# Antibody edits against a molybdopterin synthase sulfur carrier subunit

The site posed a problem of mixed chemistry: aromatic and aliphatic side chains on the target's strands lay beside loops with charged groups and exposed backbone. A binder had to cover the greasy surface without stranding the polar groups around it. The target was the molybdopterin synthase sulfur carrier subunit of an unclassified Marinobacterium, and the binder was an antibody Fv. All structures and changes in binding described here were predicted, not measured.

Target sequence: MLKIVYFASLKDRIGRSEESIDLPEGISSVDSLIDHLSTMHGEEWSSTINGSTVLVAVNHEMSDRSAPIKEGDEVAFFPPVTGG

Starting Fv: VH: DVQLQESGPSLVKPSQTLSLTCSVTGDSDDDDWSSWIRKFPGNRLEYMGFVNGYGFMYYNPSLKSRISITRDTSKNQYYLDLNSVTTEDTATYYCANWDAEYWGQGTLVTVSA VL: DIVLTQSPATLSVTPGNSVSLSCRASQSIKNNVHWYQQKSHESPRLLIKYASELHSGIPSRFSGSGSGTDFTLSINSVETEDFGMYFCQQTSELFRTFGGGTKLEIK

The predicted pose of the binder on its target:
């Protein structure tokens, strides 16, 4: 099981605060997870996560999207820090 | 407005842990991110890392083996722990908010035998 | 690591004249550069966000330009209060880095 968490305004835009999936074969990075979730949830999810500078974290450590993931990990998404 | 203030010792011996506190007052929320930045003698600035109100963090790769940045949400405080310091860690330490609009006044920490 | 190279290291100017300070990135950072001023015994002060956005409360004699790898901070008609250190910072990556600074001093 991989846990996925959405923070701040992403909770509202995605329509949920978290989800869990079994990690599919061939999914070993945040990038590949995003591709999988885009297929699973459709275009609106994809444009929300990919269409802005959405930040990611793996196991409470902020990372870029090339970061490796494995079964049991937690992946978090945060909205872009813009404006201000 | 947000106000930040650093506190902690001004003198630390080599090999010890440098521990600083950033106290935040004013309006902050769960999306606030807080960072630590230091300025060496000679005016070089170094970004050390950040933490958000949920405890998610990022650390400067050169410091990753000896740095910890944490938060106590009940006290609205952020903490810096830097282990195994040397004289090369002598610097003025600042805390700042995410987009570095607000900075503390800075605290000089000298690492000396 | 993204390296920011600031030039010149020191810039001497007579008040009333205009100056330009350079910040060059080792790779494209789009507009993810910010400019700070630091006077003696003060904390850094944000001047410009995202290459060209003047921060609230900053005098209009300050302006920023550039994109990609080459960025400029311009000060029209330098005032005596403008002397001090100027730093650029990139936020294109999680590991934020600063330039080495330009010291603006009286000629």
């Amino acid at each position: 099981m991989l846990k996925i968490v959405y923070f701040a305004s992403l909770k509202d835009r995605i329509g949920r605060s978290e989800e869990s999936i079994d990690l599919p074969e061939g999914i070993s990075s945040v990038d590949s997870l995003i591709d999988h979730l885009s297929t699973m949830h459709g275009e609106e999810w994809s444009s929300t996560i990919n269409g802005s500078t959405v930040l990611v974290a793996v196991n409470h450590e902020m990372s870029d999207r090339s970061a490796p993931i494995k079964e049991g990990d937690e992946v978090a998404f945060f909205p872009p820090v813009t404006g201000g | 407005d947000v106000q930040l203030q650093e506190s902690g010792p001004s003198l630390v011996k080599p090999s010890q842990t440098l521990s600083l506190t950033c106290s935040v007052t004013g309006d902050s929320d769960d999306d606030d991110w807080s960072s630590w930045i230091r300025k060496f003698p000679g005016n070089r600035l170094e970004y050390m890392g950040f933490v958000n109100g949920y405890g998610f963090m990022y650390y400067n790769p050169s410091l990753k083996s000896r740095i910890s940045i944490t938060r106590d949400t009940s006290k609205n405080q952020y903490y810096l722990d830097l282990n195994s310091v040397t004289t090369e860690d002598t610097a003025t330490y600042y805390c700042a908010n995410w987009d570095a609009e607000y900075w503390g006044q800075g605290t000089l920490v000298t690492v000396s035998a | 690591d993204i390296v920011l190279t600031q030039s010149p290291a020191t810039l001497s100017v007579t008040p009333g004249n205009s100056v330009s300070l350079s910040c060059r990135a080792s790779q494209s950072i789009k507009n993810n550069v910010h400019w700070y001023q630091q006077k003696s015994h003060e904390s850094p002060r944000l001047l410009i966000k995202y290459a060209s956005e003047l921060h609230s409360g900053i005098p209009s004699r300050f302006s920023g330009s550039g994109s990609g790898t080459d960025f400029t901070l311009s000060i029209n008609s330098v005032e005596t209060e403008d002397f001090g250190m100027y730093f650029c910072q990139q936020t294109s990556e999680l590991f934020r880095t600063f330039g080495g600074g330009t010291k603006l001093e009286i000629k």

Binder residues are marked HC (heavy chain) or LC (light chain), numbered sequentially along each chain; unmarked residues are the target's. Each mutant was made from, and compared with, the best design so far, called the template.

## Glutamine in place of HC Phe56, isoleucine in place of HC Trp98

HC Phe56, in CDR-H2, nestled among Phe7, Ala57, His60, Met62, Ala76 and Phe78, while HC Trp98, in CDR-H3, covered Leu55 and Val81. The mutant ranked far lower. It had no reliable docked position, probably because removing both rings sacrificed too much hydrophobic packing.

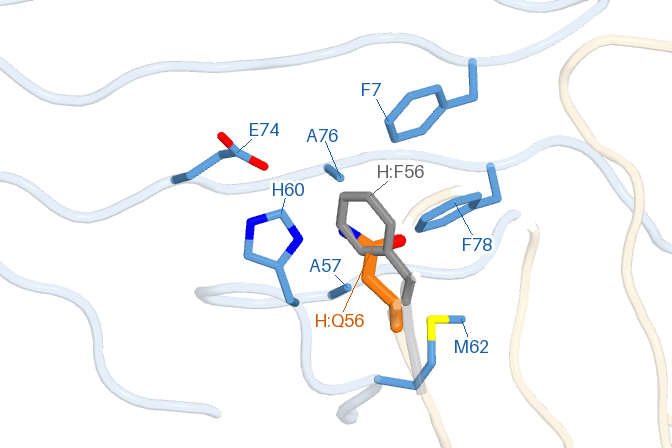
Glutamine (orange) in place of HC Phe56 (gray), with target residues including Phe7, His60 and Phe78 in blue. Dashes in these pictures mark polar contacts in a single prediction; some don't hold up in repeat predictions, and the text doesn't count them.

## Tyrosine in place of both HC Phe56 and HC Trp98

The same rings were edited, one in the pocket by Phe7 and Phe78, the other over Leu55 and Val81. This pair ranked higher and became the template. HC Tyr56 kept the phenylalanine's contacts and added a hydrogen bond to Glu74, while HC Tyr98 held only Val81. The new bond plausibly explained the gain, though neither edit was tested alone.

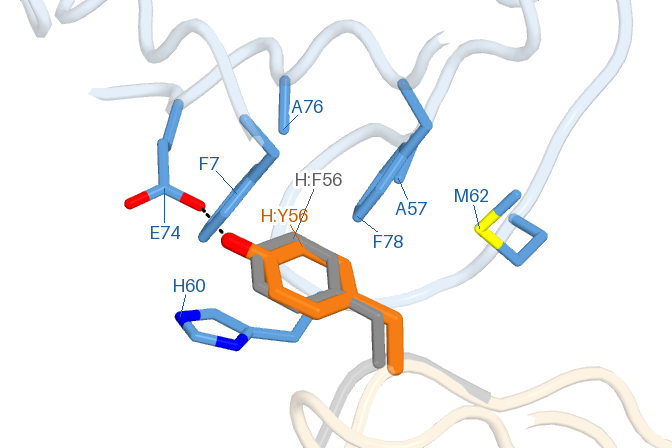
Tyrosine in place of HC Phe56, with Phe7, Glu74 and Phe78.

## Glutamate in place of HC Asp30, histidine in place of HC Tyr56

HC Asp30, in CDR-H1, only grazed Thr82; HC Tyr56 filled the pocket and bonded to Glu74. The result ranked far lower, with no dependable binding mode. Histidine, smaller and more polar than tyrosine, probably filled the pocket poorly.

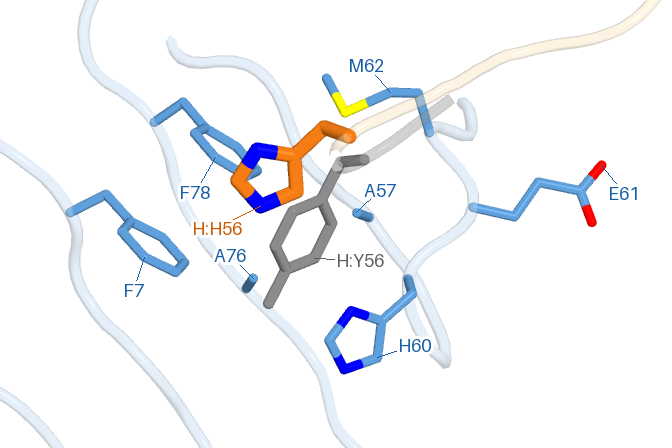
Histidine in place of HC Tyr56, laid onto the template's pose, with Phe7, His60 and Phe78.

## Glutamate in place of HC Asp30, asparagine in place of HC Asp31

HC Asp30 brushed Thr82, and HC Asp31 had no lasting contact in this template. The mutant ranked about level and was not kept. HC Glu30 made no stable contact and HC Asn31 just reached Ala8. Glutamate thus seemed tolerable here, pointing to histidine as the previous mutant's problem.

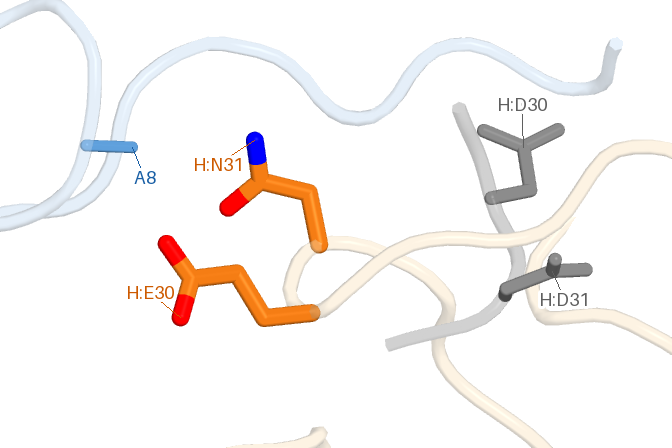
Glutamate and asparagine in place of HC Asp30 and HC Asp31, with Ala8, the old binder laid onto the new pose.

## Isoleucine in place of HC Asn52, glutamate in place of HC Tyr56

HC Asn52, in CDR-H2, lightly touched Met62 and Phe78, which also met HC Tyr56. Together the edits ranked far lower, and the complex could not be placed reliably. A carboxylate in a hydrophobic pocket near Glu74 would be costly, though the isoleucine may have contributed.

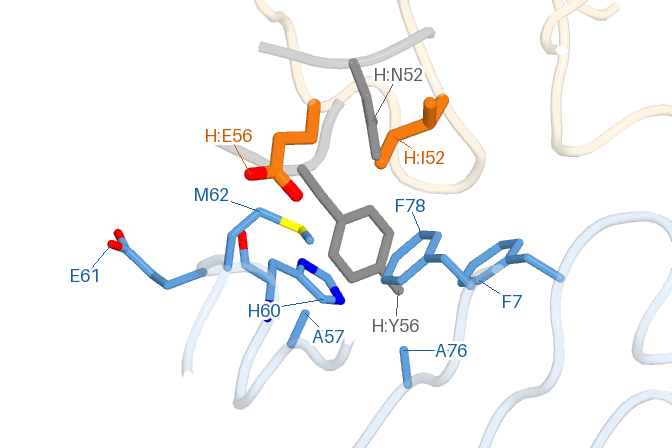
Isoleucine and glutamate in place of HC Asn52 and HC Tyr56, with Phe7, Met62 and Phe78.

## Aspartate in place of HC Tyr54, phenylalanine in place of HC Tyr58

In CDR-H2, HC Tyr54 leaned on Phe7 and Phe78, and HC Tyr58 skimmed Met62. This mutant ranked far below the template. HC Asp54 retained Phe7 but lost Phe78, while HC Phe58 rested on Met62. A short, charged side chain was probably a poor cover for the target's aromatic rings.

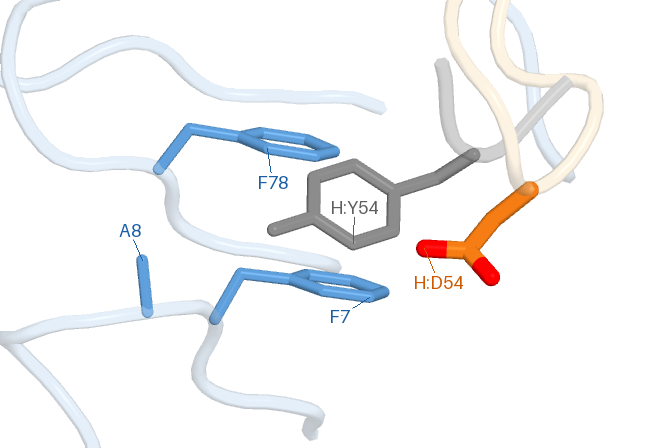
Aspartate in place of HC Tyr54, with Phe7, Ala8 and Phe78.

## Asparagine in place of HC Asp29, lysine in place of HC Tyr54

HC Asp29, in CDR-H1, had no regular partner, whereas HC Tyr54 lay against Phe7 and Phe78. The pair ranked far lower. HC Asn29 remained uninvolved and HC Lys54 merely grazed Phe7 and His60. The binder shifted, separating HC Trp33 from Leu55 and HC Tyr56 from Met62. Neither sign of charge appeared to suit HC position 54.

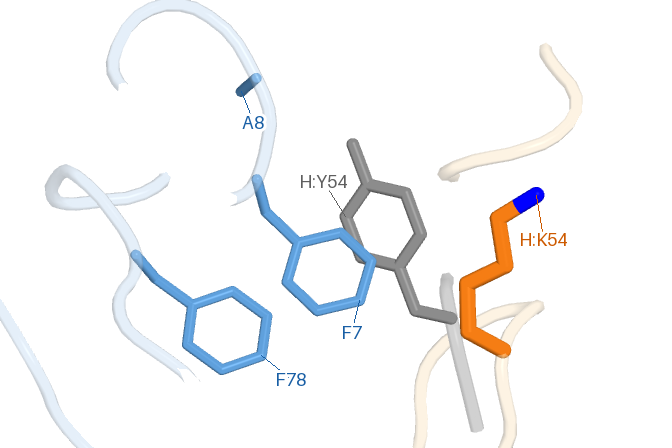
Lysine in place of HC Tyr54, with Phe7, Ala8 and Phe78.

## Asparagine in place of HC Asp31, isoleucine in place of HC Phe50

HC Asp31 lacked a persistent contact, and HC Phe50, in CDR-H2, pressed on Met62. The mutant ranked higher, and both edits were carried forward. HC Asn31 now met Pro79, and HC Ile50 only brushed Met62. HC Tyr98 gained Leu55 as HC Tyr56 left Met62. The smaller isoleucine may have let the interface resettle; the asparagine had brought no gain earlier when paired with HC Glu30.

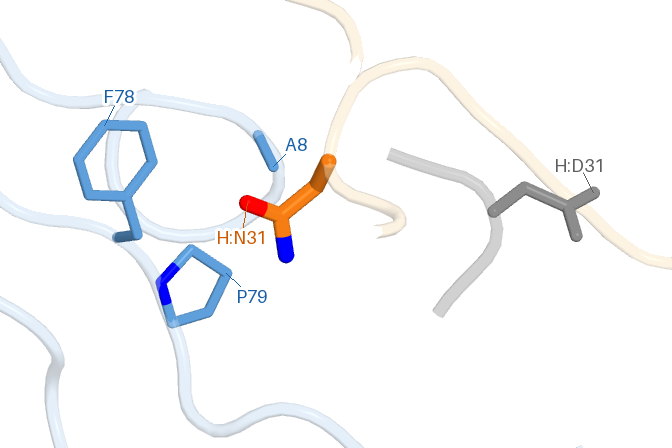
Asparagine in place of HC Asp31, with Ala8, Phe78 and Pro79, the old binder laid onto the new pose.

## Aspartate in place of LC Asn32, proline in place of LC Phe95

Neither LC Asn32, in CDR-L1, nor LC Phe95, in CDR-L3, consistently touched the target. The ranking was essentially unchanged, so the template stayed. The replacements made no lasting contacts either. HC Tyr58 moved from Met62 to Glu61 and HC Tyr98 picked up Met62, apparently an even trade.

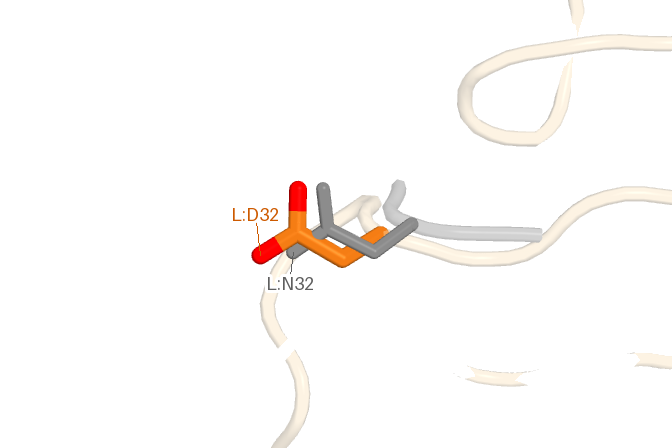
Aspartate in place of LC Asn32, with no target residue near enough to draw.

## Phenylalanine in place of HC Tyr56, arginine in place of HC Tyr58

HC Tyr56 occupied the pocket and bonded to Glu74, while HC Tyr58 rested on Met62. This combination ranked far lower and yielded no trustworthy pose. Phenylalanine could not make the Glu74 bond, but it had docked in the starting design, so placing charged arginine beside Met62 probably contributed too.

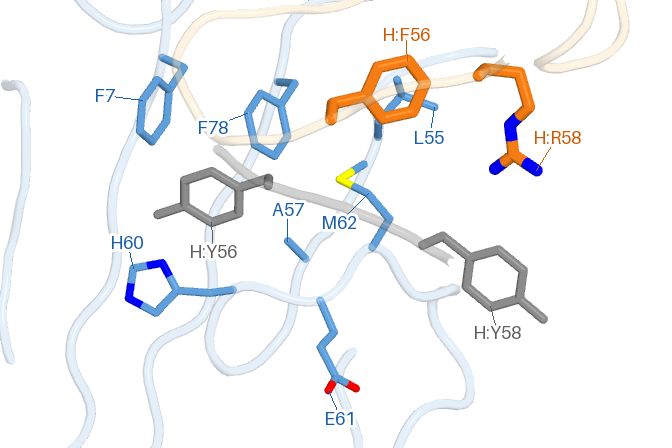
Phenylalanine and arginine in place of HC Tyr56 and HC Tyr58, with Phe7, Glu61 and Met62.

## Tryptophan in place of HC Tyr54, methionine in place of HC Tyr58

In this template HC Tyr54 touched Phe7, and HC Tyr58 touched Met62. The edits ranked far lower. Yet HC Trp54 reached Phe7, Ala8 and Phe78, and HC Met58 kept Met62, so the contacts did not explain the drop.

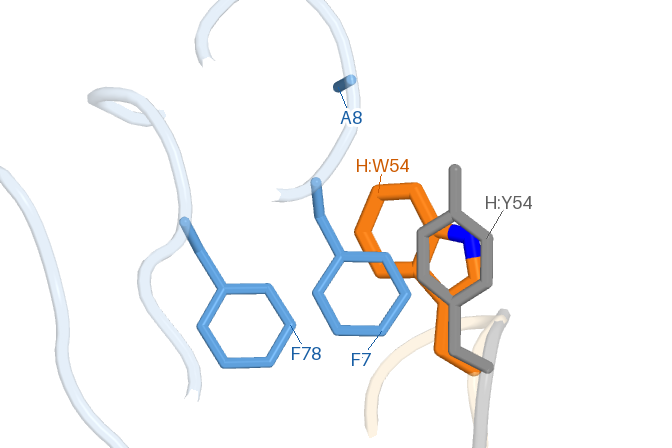
Tryptophan in place of HC Tyr54, with Phe7, Ala8 and Phe78.

## Arginine in place of HC Tyr56, methionine in place of HC Tyr98

HC Tyr56 linked the pocket to Glu74, and HC Tyr98 covered Leu55 and Val81. Far lower was where this mutant ranked, without a credible docking. Arginine could in principle pair with Glu74, but burying its charge while losing both rings probably cost more.

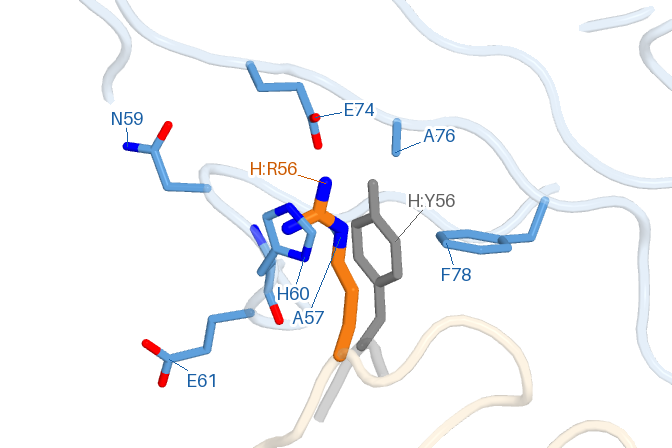
Arginine in place of HC Tyr56, laid onto the template's pose, with His60, Glu74 and Phe78.

## Phenylalanine in place of HC Ser34, threonine in place of LC Glu53

HC Ser34, in CDR-H1, and LC Glu53, in CDR-L2, both lacked stable target contacts. The pair ranked higher and became the template. Neither new residue engaged the target, and HC Tyr58 lost Met62, leaving the gain unexplained by contacts. An indirect effect on loop shape or overall charge was possible.

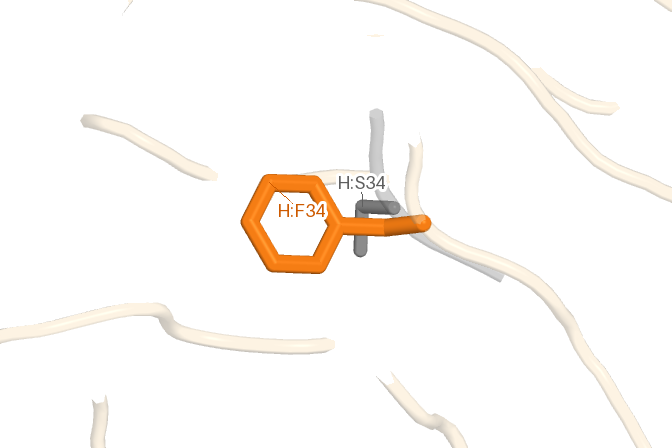
Phenylalanine in place of HC Ser34, with no target residue near enough to draw.

## Tryptophan in place of HC Tyr56, arginine in place of LC Leu94

HC Tyr56 sat in the pocket, bonded to Glu74, and LC Leu94, in CDR-L3, lay on Met62 and Ser63. The mutant ranked far lower. HC Trp56 kept the pocket contacts and touched Glu74 without hydrogen bonding. LC Arg94 left Ser63 but kept Met62, bonded to its backbone and formed a salt bridge with Glu61. These exposed polar links may not have repaid the lost tyrosine bond or the bulkier ring.

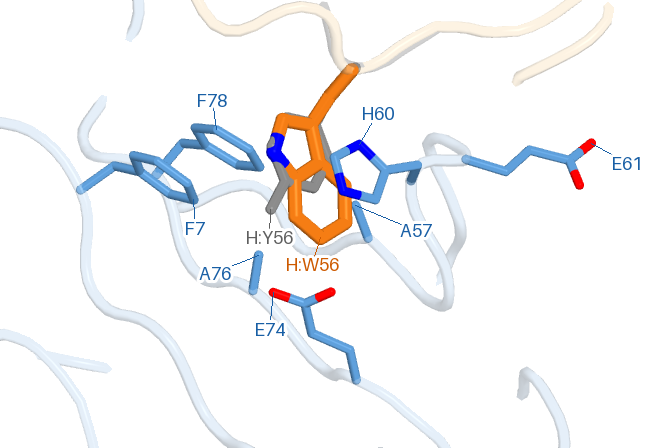
Tryptophan in place of HC Tyr56, with Phe7, Glu74 and Phe78.

## Alanine in place of HC Asn52, phenylalanine in place of HC Tyr54

HC Asn52 grazed Phe78, and HC Tyr54 covered Phe7 and Phe78. Both edits together ranked far lower, and no reliable pose emerged. The earlier contacts offered little explanation; the asparagine may have supported the shape of CDR-H2, or the tyrosine hydroxyl may have mattered.

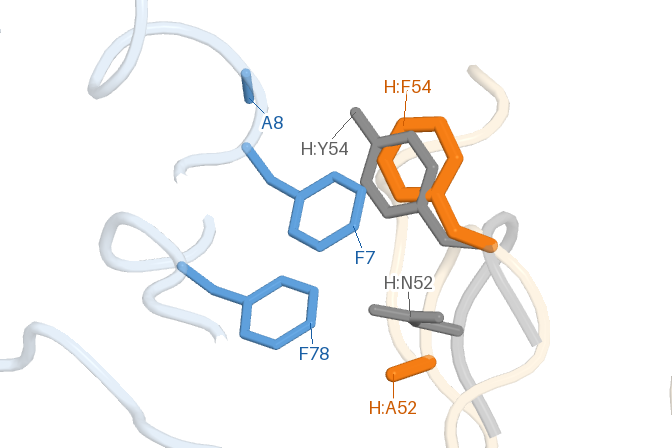
Alanine and phenylalanine in place of HC Asn52 and HC Tyr54, with Phe7, Ala8 and Phe78.

## The final design

The best design carried HC Asn31, HC Phe34, HC Ile50, HC Tyr56, HC Tyr98 and LC Thr53. It ranked far higher than the start, with a confidently predicted interface.

Final Fv: VH: DVQLQESGPSLVKPSQTLSLTCSVTGDSDDNDWFSWIRKFPGNRLEYMGIVNGYGYMYYNPSLKSRISITRDTSKNQYYLDLNSVTTEDTATYYCANYDAEYWGQGTLVTVSA VL: DIVLTQSPATLSVTPGNSVSLSCRASQSIKNNVHWYQQKSHESPRLLIKYASTLHSGIPSRFSGSGSGTDFTLSINSVETEDFGMYFCQQTSELFRTFGGGTKLEIK

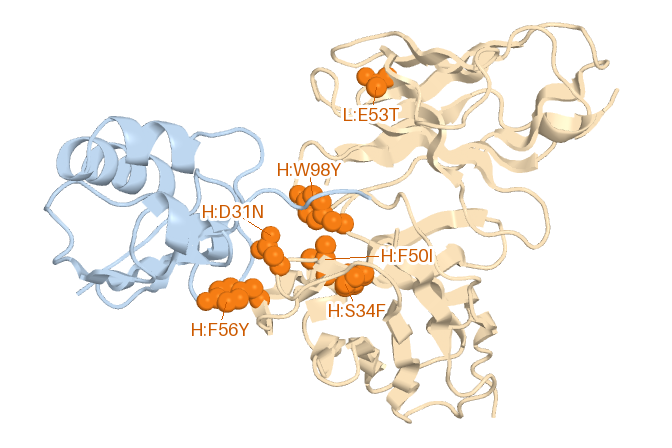
The final complex, with the target pale blue, the binder pale orange and side chains changed from the start as orange spheres.

## What the predictions favored

The predictions favored tyrosine at HC position 56, its ring among Phe7, Ala57, His60, Ala76 and Phe78 and its hydroxyl bonded to Glu74. Other aromatics covered the surrounding hydrophobic surface: HC Tyr54 on Phe7 and Phe78, HC Trp33 on Leu55, Met62 and Phe78, and HC Tyr98 on Leu55 and Val81. Aliphatic HC Ile50 and LC Leu94 suited Met62.

Polar links completed the modelled interface. HC Asn31 bonded to the backbone of Pro79, HC Met57 paired backbone to backbone with His60 and Met62, and framework HC Lys64 formed a salt bridge with Glu61.

The predictions disfavored charge or tryptophan at HC positions 54 and 56, smaller polar residues at HC position 56, and replacing HC Asn52 or HC Tyr58. Because edits came in pairs, each warning remained an inference. Extra contacts alone did not ensure stronger predicted binding.